# An antibody Fv against a plant RRM domain

The target is an RRM domain-containing protein from the plant order Malpighiales, and the sequence here may be just one domain of it. The site spans a helix, neighboring strands and loops, mixing charged side chains with hydrophobic patches.

Target sequence: MPKPILHGKYGTHHVLVLSDFPPSTRTIELEKLFQDFASRGFVIRWVNDTVALAVFQTPSIALEAQNHVQCPFVVRILDEDDILLGSIPARGELFGSLT

Starting Fv: VH: QVQLQQSGAELVKPGASVKLSCKASGYDFTYSKLYWVKQRPGQGLEWIGEIKTYNGNTNFNEKFKSKATLTVDKSSSTAYMQLSSLTSEDSAVYYCTRDGWEEYWGQGTLVTVSA VL: DIQMTQSPASLSVSVGETVTITCRASENIGLYLAWYQQKQGKSPQLLVYAADNLADGVPSRFSGSGSGTQYSLKINSLQSEDFGSYYCQHYYSRRWTFGGGTKLEIK

Numbering runs sequentially along each chain, without an antibody numbering scheme. Binder residues are labeled heavy or light. Every structure and outcome here is a prediction, with no measurement behind it.

Initially, heavy CDR-H1 and CDR-H2 lie along the target's strand around R45 and reach target D49. CDR-H3 and the light chain surround target R26 and the helix beside it. Each variant is compared with the parent, the best design up to that point.

## The heavy loops and the surroundings of target R26

The first variant, heavy K33->F/heavy D99->G, is predicted to diminish binding sharply. In the parent, heavy K33 of CDR-H1 rests against target W46, while heavy D99 of CDR-H3 forms a salt bridge with target R26 and a hydrogen bond to the backbone of target T27. Glycine can supply neither side-chain interaction. The variant has no reliable pose, so the share of each substitution is unknown.

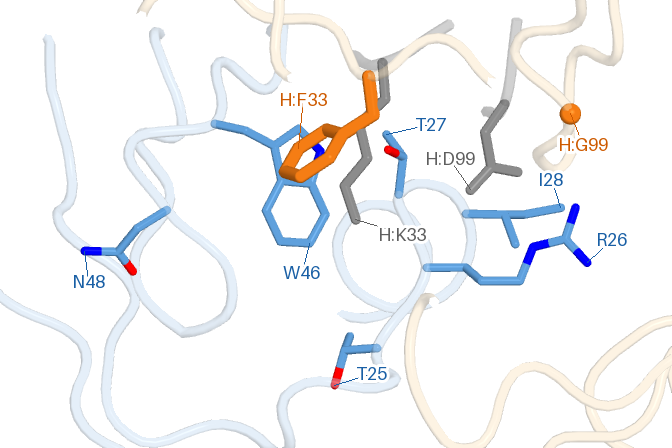
Heavy D99->G/heavy K33->F laid onto the parent's pose near target R26, T27 and W46, with old side chains gray, new ones orange and target residues blue. Here and below, any dashes link polar atoms that lie close in one sampled model; the text goes by what most predictions agree on, which may be fewer bonds.

Heavy Y31->W/heavy S32->F, both in CDR-H1, ranks far lower. The parent's heavy Y31 hydrogen-bonds to target E31 and covers target V43 and I44. Heavy S32 hydrogen-bonds to target T27 and pairs backbone to backbone with target I44. Two larger aromatics may not fit so close an approach, though no dependable pose emerges to confirm this.

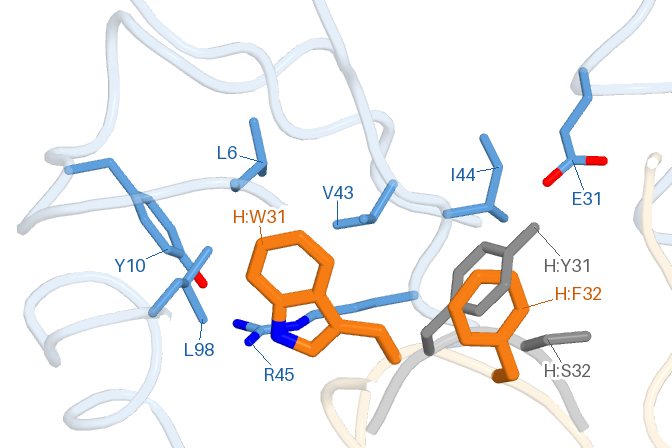
Heavy Y31->W/heavy S32->F laid onto the parent's pose, with target E31, V43, I44 and R45.

With heavy D28->G/light Y91->R, affinity is expected to be greatly reduced. Glycine removes the salt bridge from heavy D28 to target R45. Light Y91, in CDR-L3, lies against target R26 and hydrogen-bonds to target E29, so an arginine there could be repelled by the first even while attracted to the second. The complex is too uncertain to show new contacts.

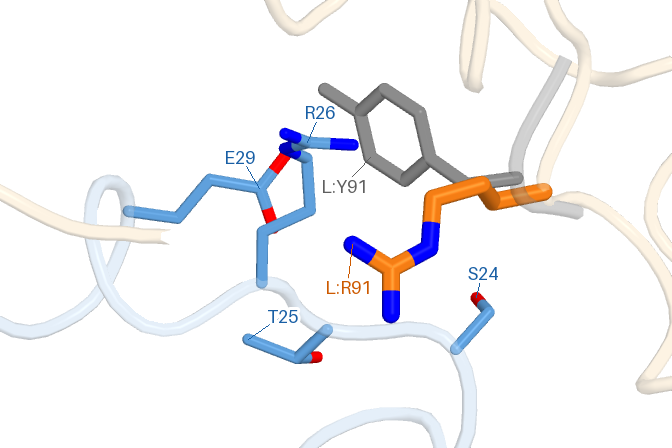
Light Y91->R with target S24, R26 and E29.

Heavy D99->L/light A34->L underperforms badly in silico, again without a trustworthy pose. Leucine is close to aspartate in size but cannot neutralize target R26. Light A34 only grazes that arginine, and enlarging it may crowd the space the arginine occupies.

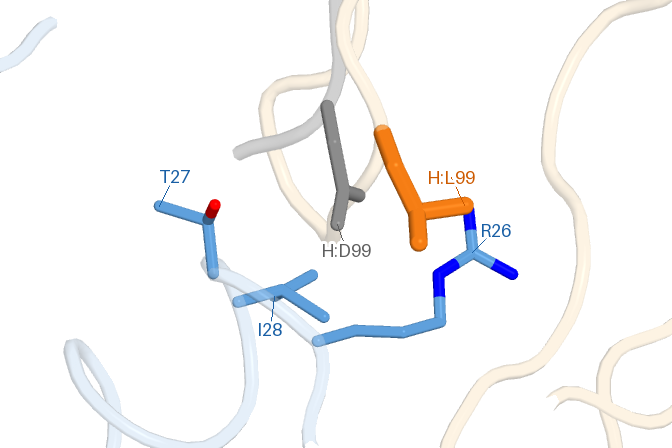
Heavy D99->L laid onto the parent's pose, with target R26, T27 and I28.

## CDR-H2 and CDR-L3

Heavy Y54->L/light Y92->W ranks higher and becomes the parent. Heavy Y54 lay against target R45 and E93, and leucine keeps only the contact with R45. Light position 92 just brushes target S24 with either ring. These contacts do not explain the gain.

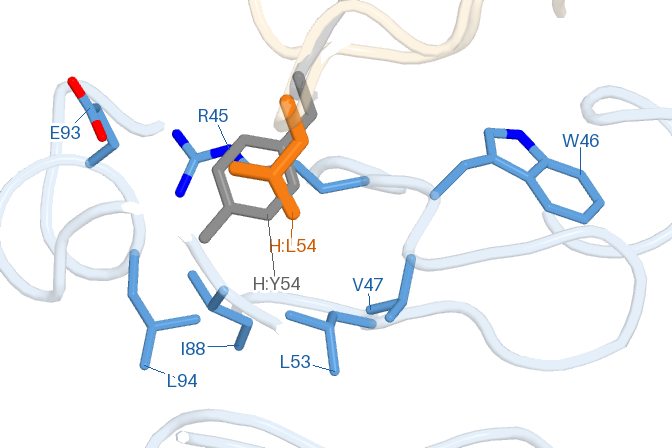
Heavy Y54->L with target R45, I88, E93 and L94.

Binding is predicted to diminish steeply with heavy K52->N/light Y91->D, for which no pose is reliable. Heavy K52 runs along target W46 and N48 and forms a salt bridge with target D49, whereas asparagine is shorter and neutral. Aspartate at light 91 gives up the ring against target R26 and brings a negative charge near target E29. Either charge at light 91 has now accompanied a large loss, suggesting that the ring matters.

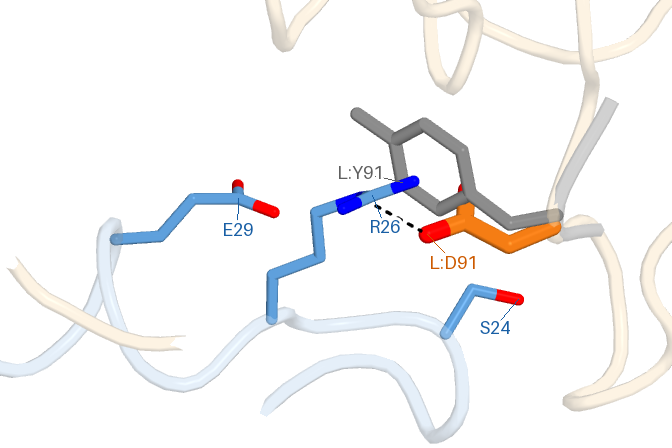
Light Y91->D with target S24, R26 and E29.

## CDR-H1 beside the target's strand

Heavy Y31->K/light R94->L ranks about level with the parent, which stays. Lysine touches target V43 but loses the contacts with target E31 and I44, forming no salt bridge despite its charge. Light L94 still meets target P23 and D49, giving up the salt bridge to D49 and gaining a backbone hydrogen bond to target S24. Elsewhere, heavy N55 gains a hydrogen bond and light N53 loses one. The changes may offset each other, and neither original side chain appears indispensable.

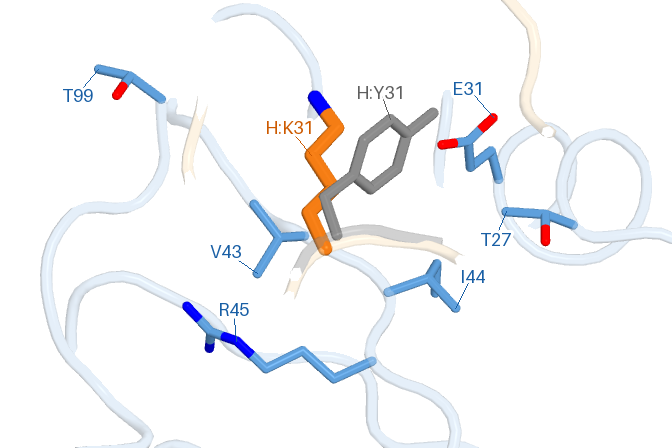
Heavy Y31->K with target E31, V43 and I44.

The pair heavy Y31->F/heavy E50->D is expected to reduce affinity. Lacking the hydroxyl, heavy F31 makes no hydrogen bond to target E31 and settles against target V43, R45 and L94. Heavy D50 remains a negative charge close to target D49. Heavy S32 also loses its hydrogen bonds to target T27 and I44. Since the lysine variant lost the bond to target E31 without penalty, this wider loosening of CDR-H1 is the likelier explanation.

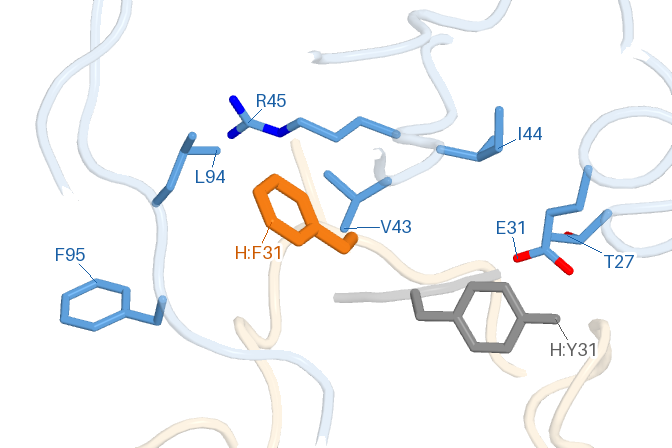
Heavy Y31->F with target E31, V43, R45 and L94.

## The light chain against the helix

Light Y32->K/light A50->L outperforms the parent in silico and is carried forward. In CDR-L1, a tyrosine resting on target S24 gives way to a lysine that forms a salt bridge with target E29. In CDR-L2, leucine lies against that same glutamate, which alanine hardly reached. Pairing the charge while covering the side chain plausibly outweighs a lost backbone hydrogen bond from light S93 to target S24.

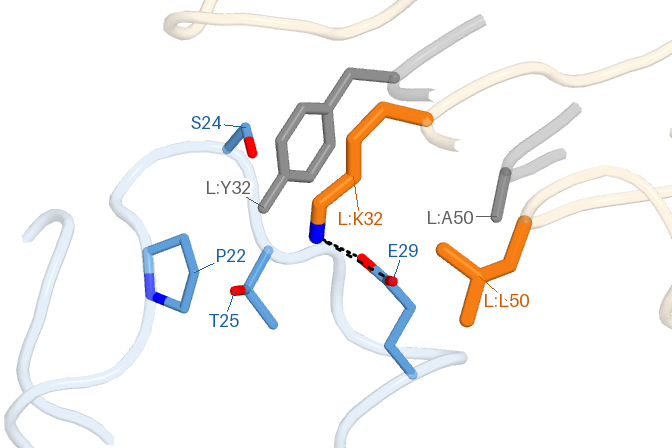
Light Y32->K/light A50->L with target S24, T25 and E29.

Next, light L50->K/light N53->T ranks lower. Light K50 scarcely reaches target E29, and light T53 loses the hydrogen bond and close contact that asparagine had with target K32. A salt bridge from heavy E103 to target R26 appears but does not compensate. Target E29 already has a lysine partner, so hydrophobic cover may serve it better than another charge.

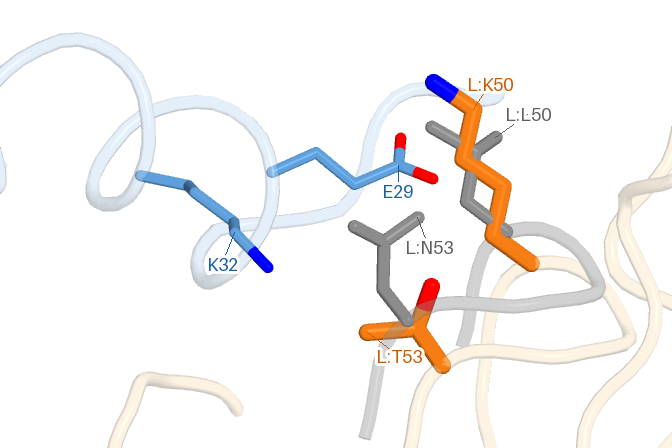
Light L50->K/light N53->T with target E29 and K32.

## The rim around target R45

Heavy Y31->H/heavy L54->F is predicted to boost binding, and both substitutions enter the parent. Histidine preserves the tyrosine's contacts with target E31, V43 and I44 and adds a hydrogen bond to the backbone of I44. Phenylalanine extends from target R45 to target I88 and L94, a hydrophobic patch suited to a nonpolar ring. Heavy D28 and T30 also sit more closely against the strand, although light N53 leaves target K32. Either substitution, or both, could account for the gain.

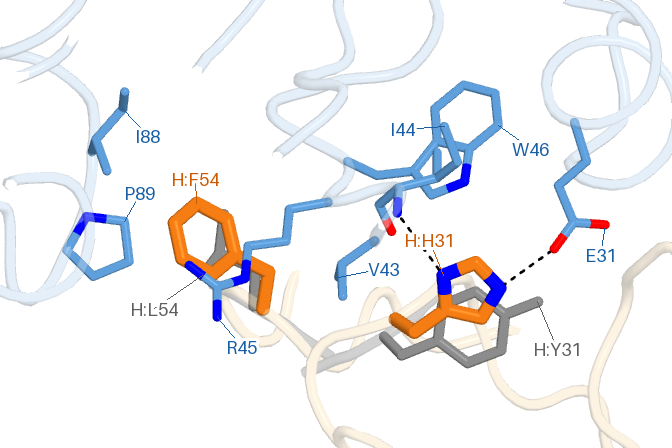
Heavy Y31->H/heavy L54->F with target E31, I44, R45 and I88.

A large reduction in affinity is expected from heavy D28->S/light Y49->S. Heavy S28 loses the salt bridge to target R45 and only skims target V43. Light Y49, a framework residue, covered target I28 and E29, which serine is too small to do. The variant thus weakens contacts with both strand and helix, probably more than new contacts from heavy F54 and W101 can repay.

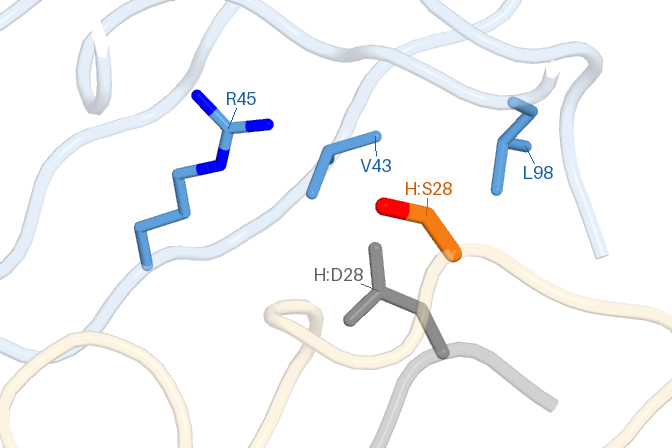
Heavy D28->S with target V43 and R45.

## Around target W46 and R26

Heavy K33->F/light S93->H underperforms by a wide margin in silico. Phenylalanine still touches target W46, and light H93 gains a backbone hydrogen bond to target S24. However, the pose shifts: heavy H31 moves to target R45 and W46, heavy T30 loses R45, and heavy D28 leaves target V43. Keeping one local contact does not guarantee that the loop stays in place.

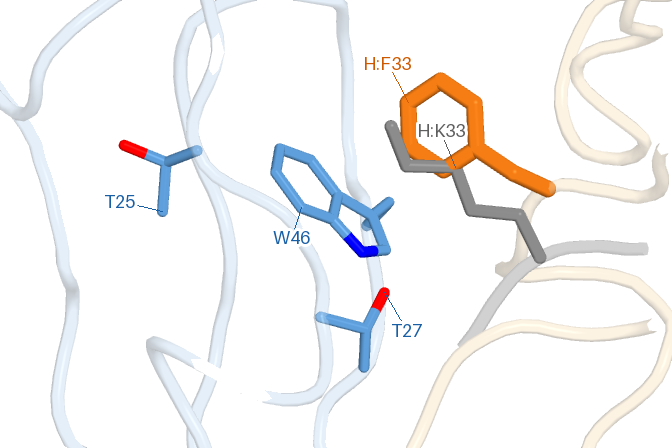
Heavy K33->F with target T25, T27 and W46.

For heavy D99->N/light S93->Y, the prediction is greatly diminished binding, with no credible pose. Asparagine has nearly the shape of aspartate but lacks the charge to pair with target R26. Light S93 has no stable target contact in the parent, though the added bulk of tyrosine could also contribute.

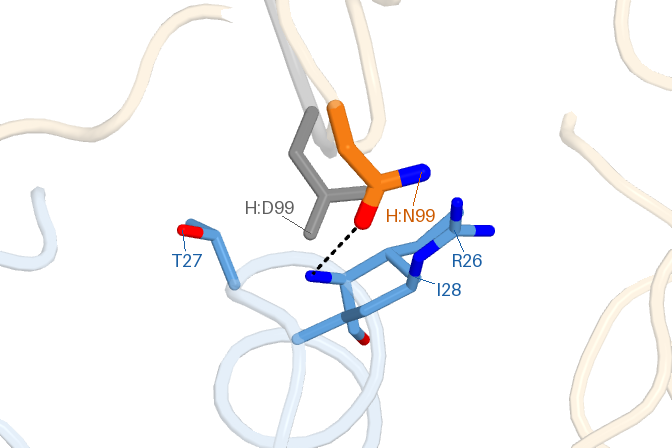
Heavy D99->N with target R26, T27 and I28.

Heavy T30->E/heavy K33->V ranks much lower. Glutamate might seem a natural partner for target R45, but it makes no lasting contact, and the threonine's hydrogen bond to that arginine is lost. Valine keeps touching target W46. As in the variant with heavy F33, heavy H31 slides toward target R45 and W46, here leaving target E31. The lysine may help hold CDR-H1 in register.

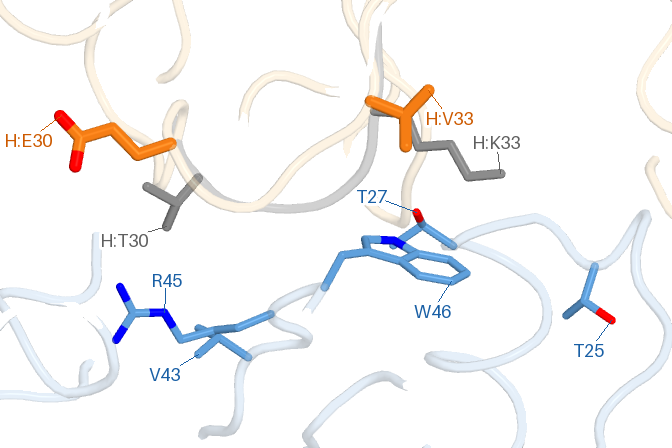
Heavy T30->E/heavy K33->V with target V43, R45 and W46.

Heavy K33->A/light W96->E is expected to reduce affinity substantially. Alanine loses target W46 and only grazes target T27, while heavy K52 loses its close fit against target N48 and D49. Light E96 does form a salt bridge with target R26, in place of the tryptophan's broad contact. That new ion pair is not enough to rescue the variant.

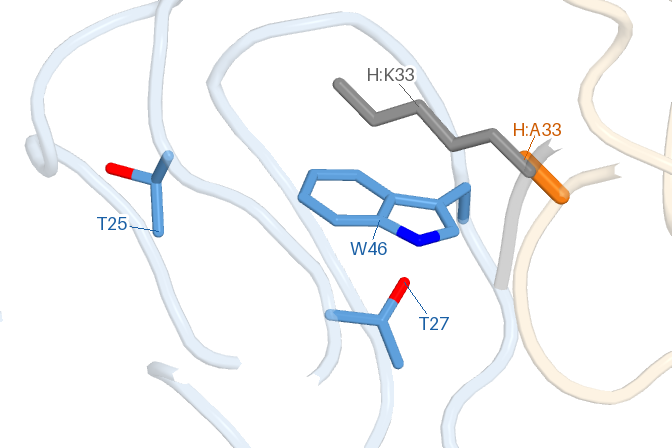
Heavy K33->A with target T25, T27 and W46.

Heavy H31->Y/heavy D99->N falls far lower in the ranking. Heavy N99 still touches target R26 and hydrogen-bonds to the backbone of target T27 and now I28, but the salt bridge is gone. The tyrosine does not resume its earlier place by target E31, lying instead against target R45, E93 and L94, and heavy T30 loses R45. Because earlier parents accommodated this tyrosine, the missing charge at heavy 99 is the stronger suspect.

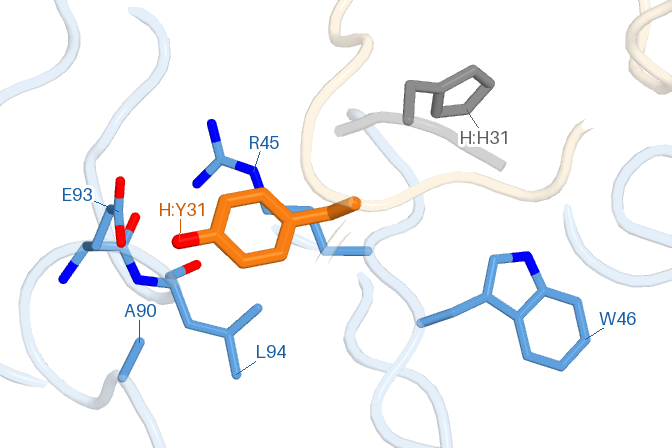
Heavy H31->Y with target R45, W46, E93 and L94, the old binder laid onto the new pose.

## The assembled interface

The best design is the parent formed by heavy Y31->H/heavy L54->F. Relative to the start, it carries heavy Y31->H/heavy Y54->F/light Y32->K/light A50->L/light Y92->W. It ranks far higher than the starting Fv, and its interface is predicted with confidence.

Final Fv: VH: QVQLQQSGAELVKPGASVKLSCKASGYDFTHSKLYWVKQRPGQGLEWIGEIKTFNGNTNFNEKFKSKATLTVDKSSSTAYMQLSSLTSEDSAVYYCTRDGWEEYWGQGTLVTVSA VL: DIQMTQSPASLSVSVGETVTITCRASENIGLKLAWYQQKQGKSPQLLVYLADNLADGVPSRFSGSGSGTQYSLKINSLQSEDFGSYYCQHYWSRRWTFGGGTKLEIK

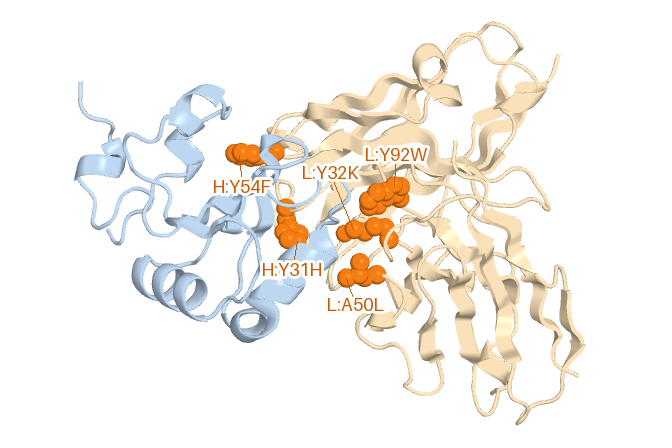
The whole final complex, with the target pale blue, the binder pale orange and side chains that differ from the start as orange spheres.

## What the target wants from a binder

Substitutions came in pairs, so preferences at single positions are inferences. The predictions favor surrounding target R26 with an aspartate at heavy 99 and aromatic rings at light 91 and 96. Along the strand, they favor aspartate at heavy 28 and threonine at heavy 30 for target R45, a small polar serine at heavy 32, and lysines at heavy 33 and 52 by target W46 and D49.

The modelled gains lie around this core. Target E29 suits a lysine at light 32 with a leucine at light 50, beside the tyrosine at light 49. A polar ring, histidine, at heavy 31 fits between target E31 and I44, and phenylalanine at heavy 54 reaches target I88 and L94.

The predictions argue against neutralizing heavy 28 or 99, replacing either heavy-chain lysine, enlarging heavy 31 and 32 together, or trading the aromatics at light 49, 91 and 96 for small or charged residues. They also caution against adding a charge merely because its opposite is nearby, since it may never pair, or may cost a better contact.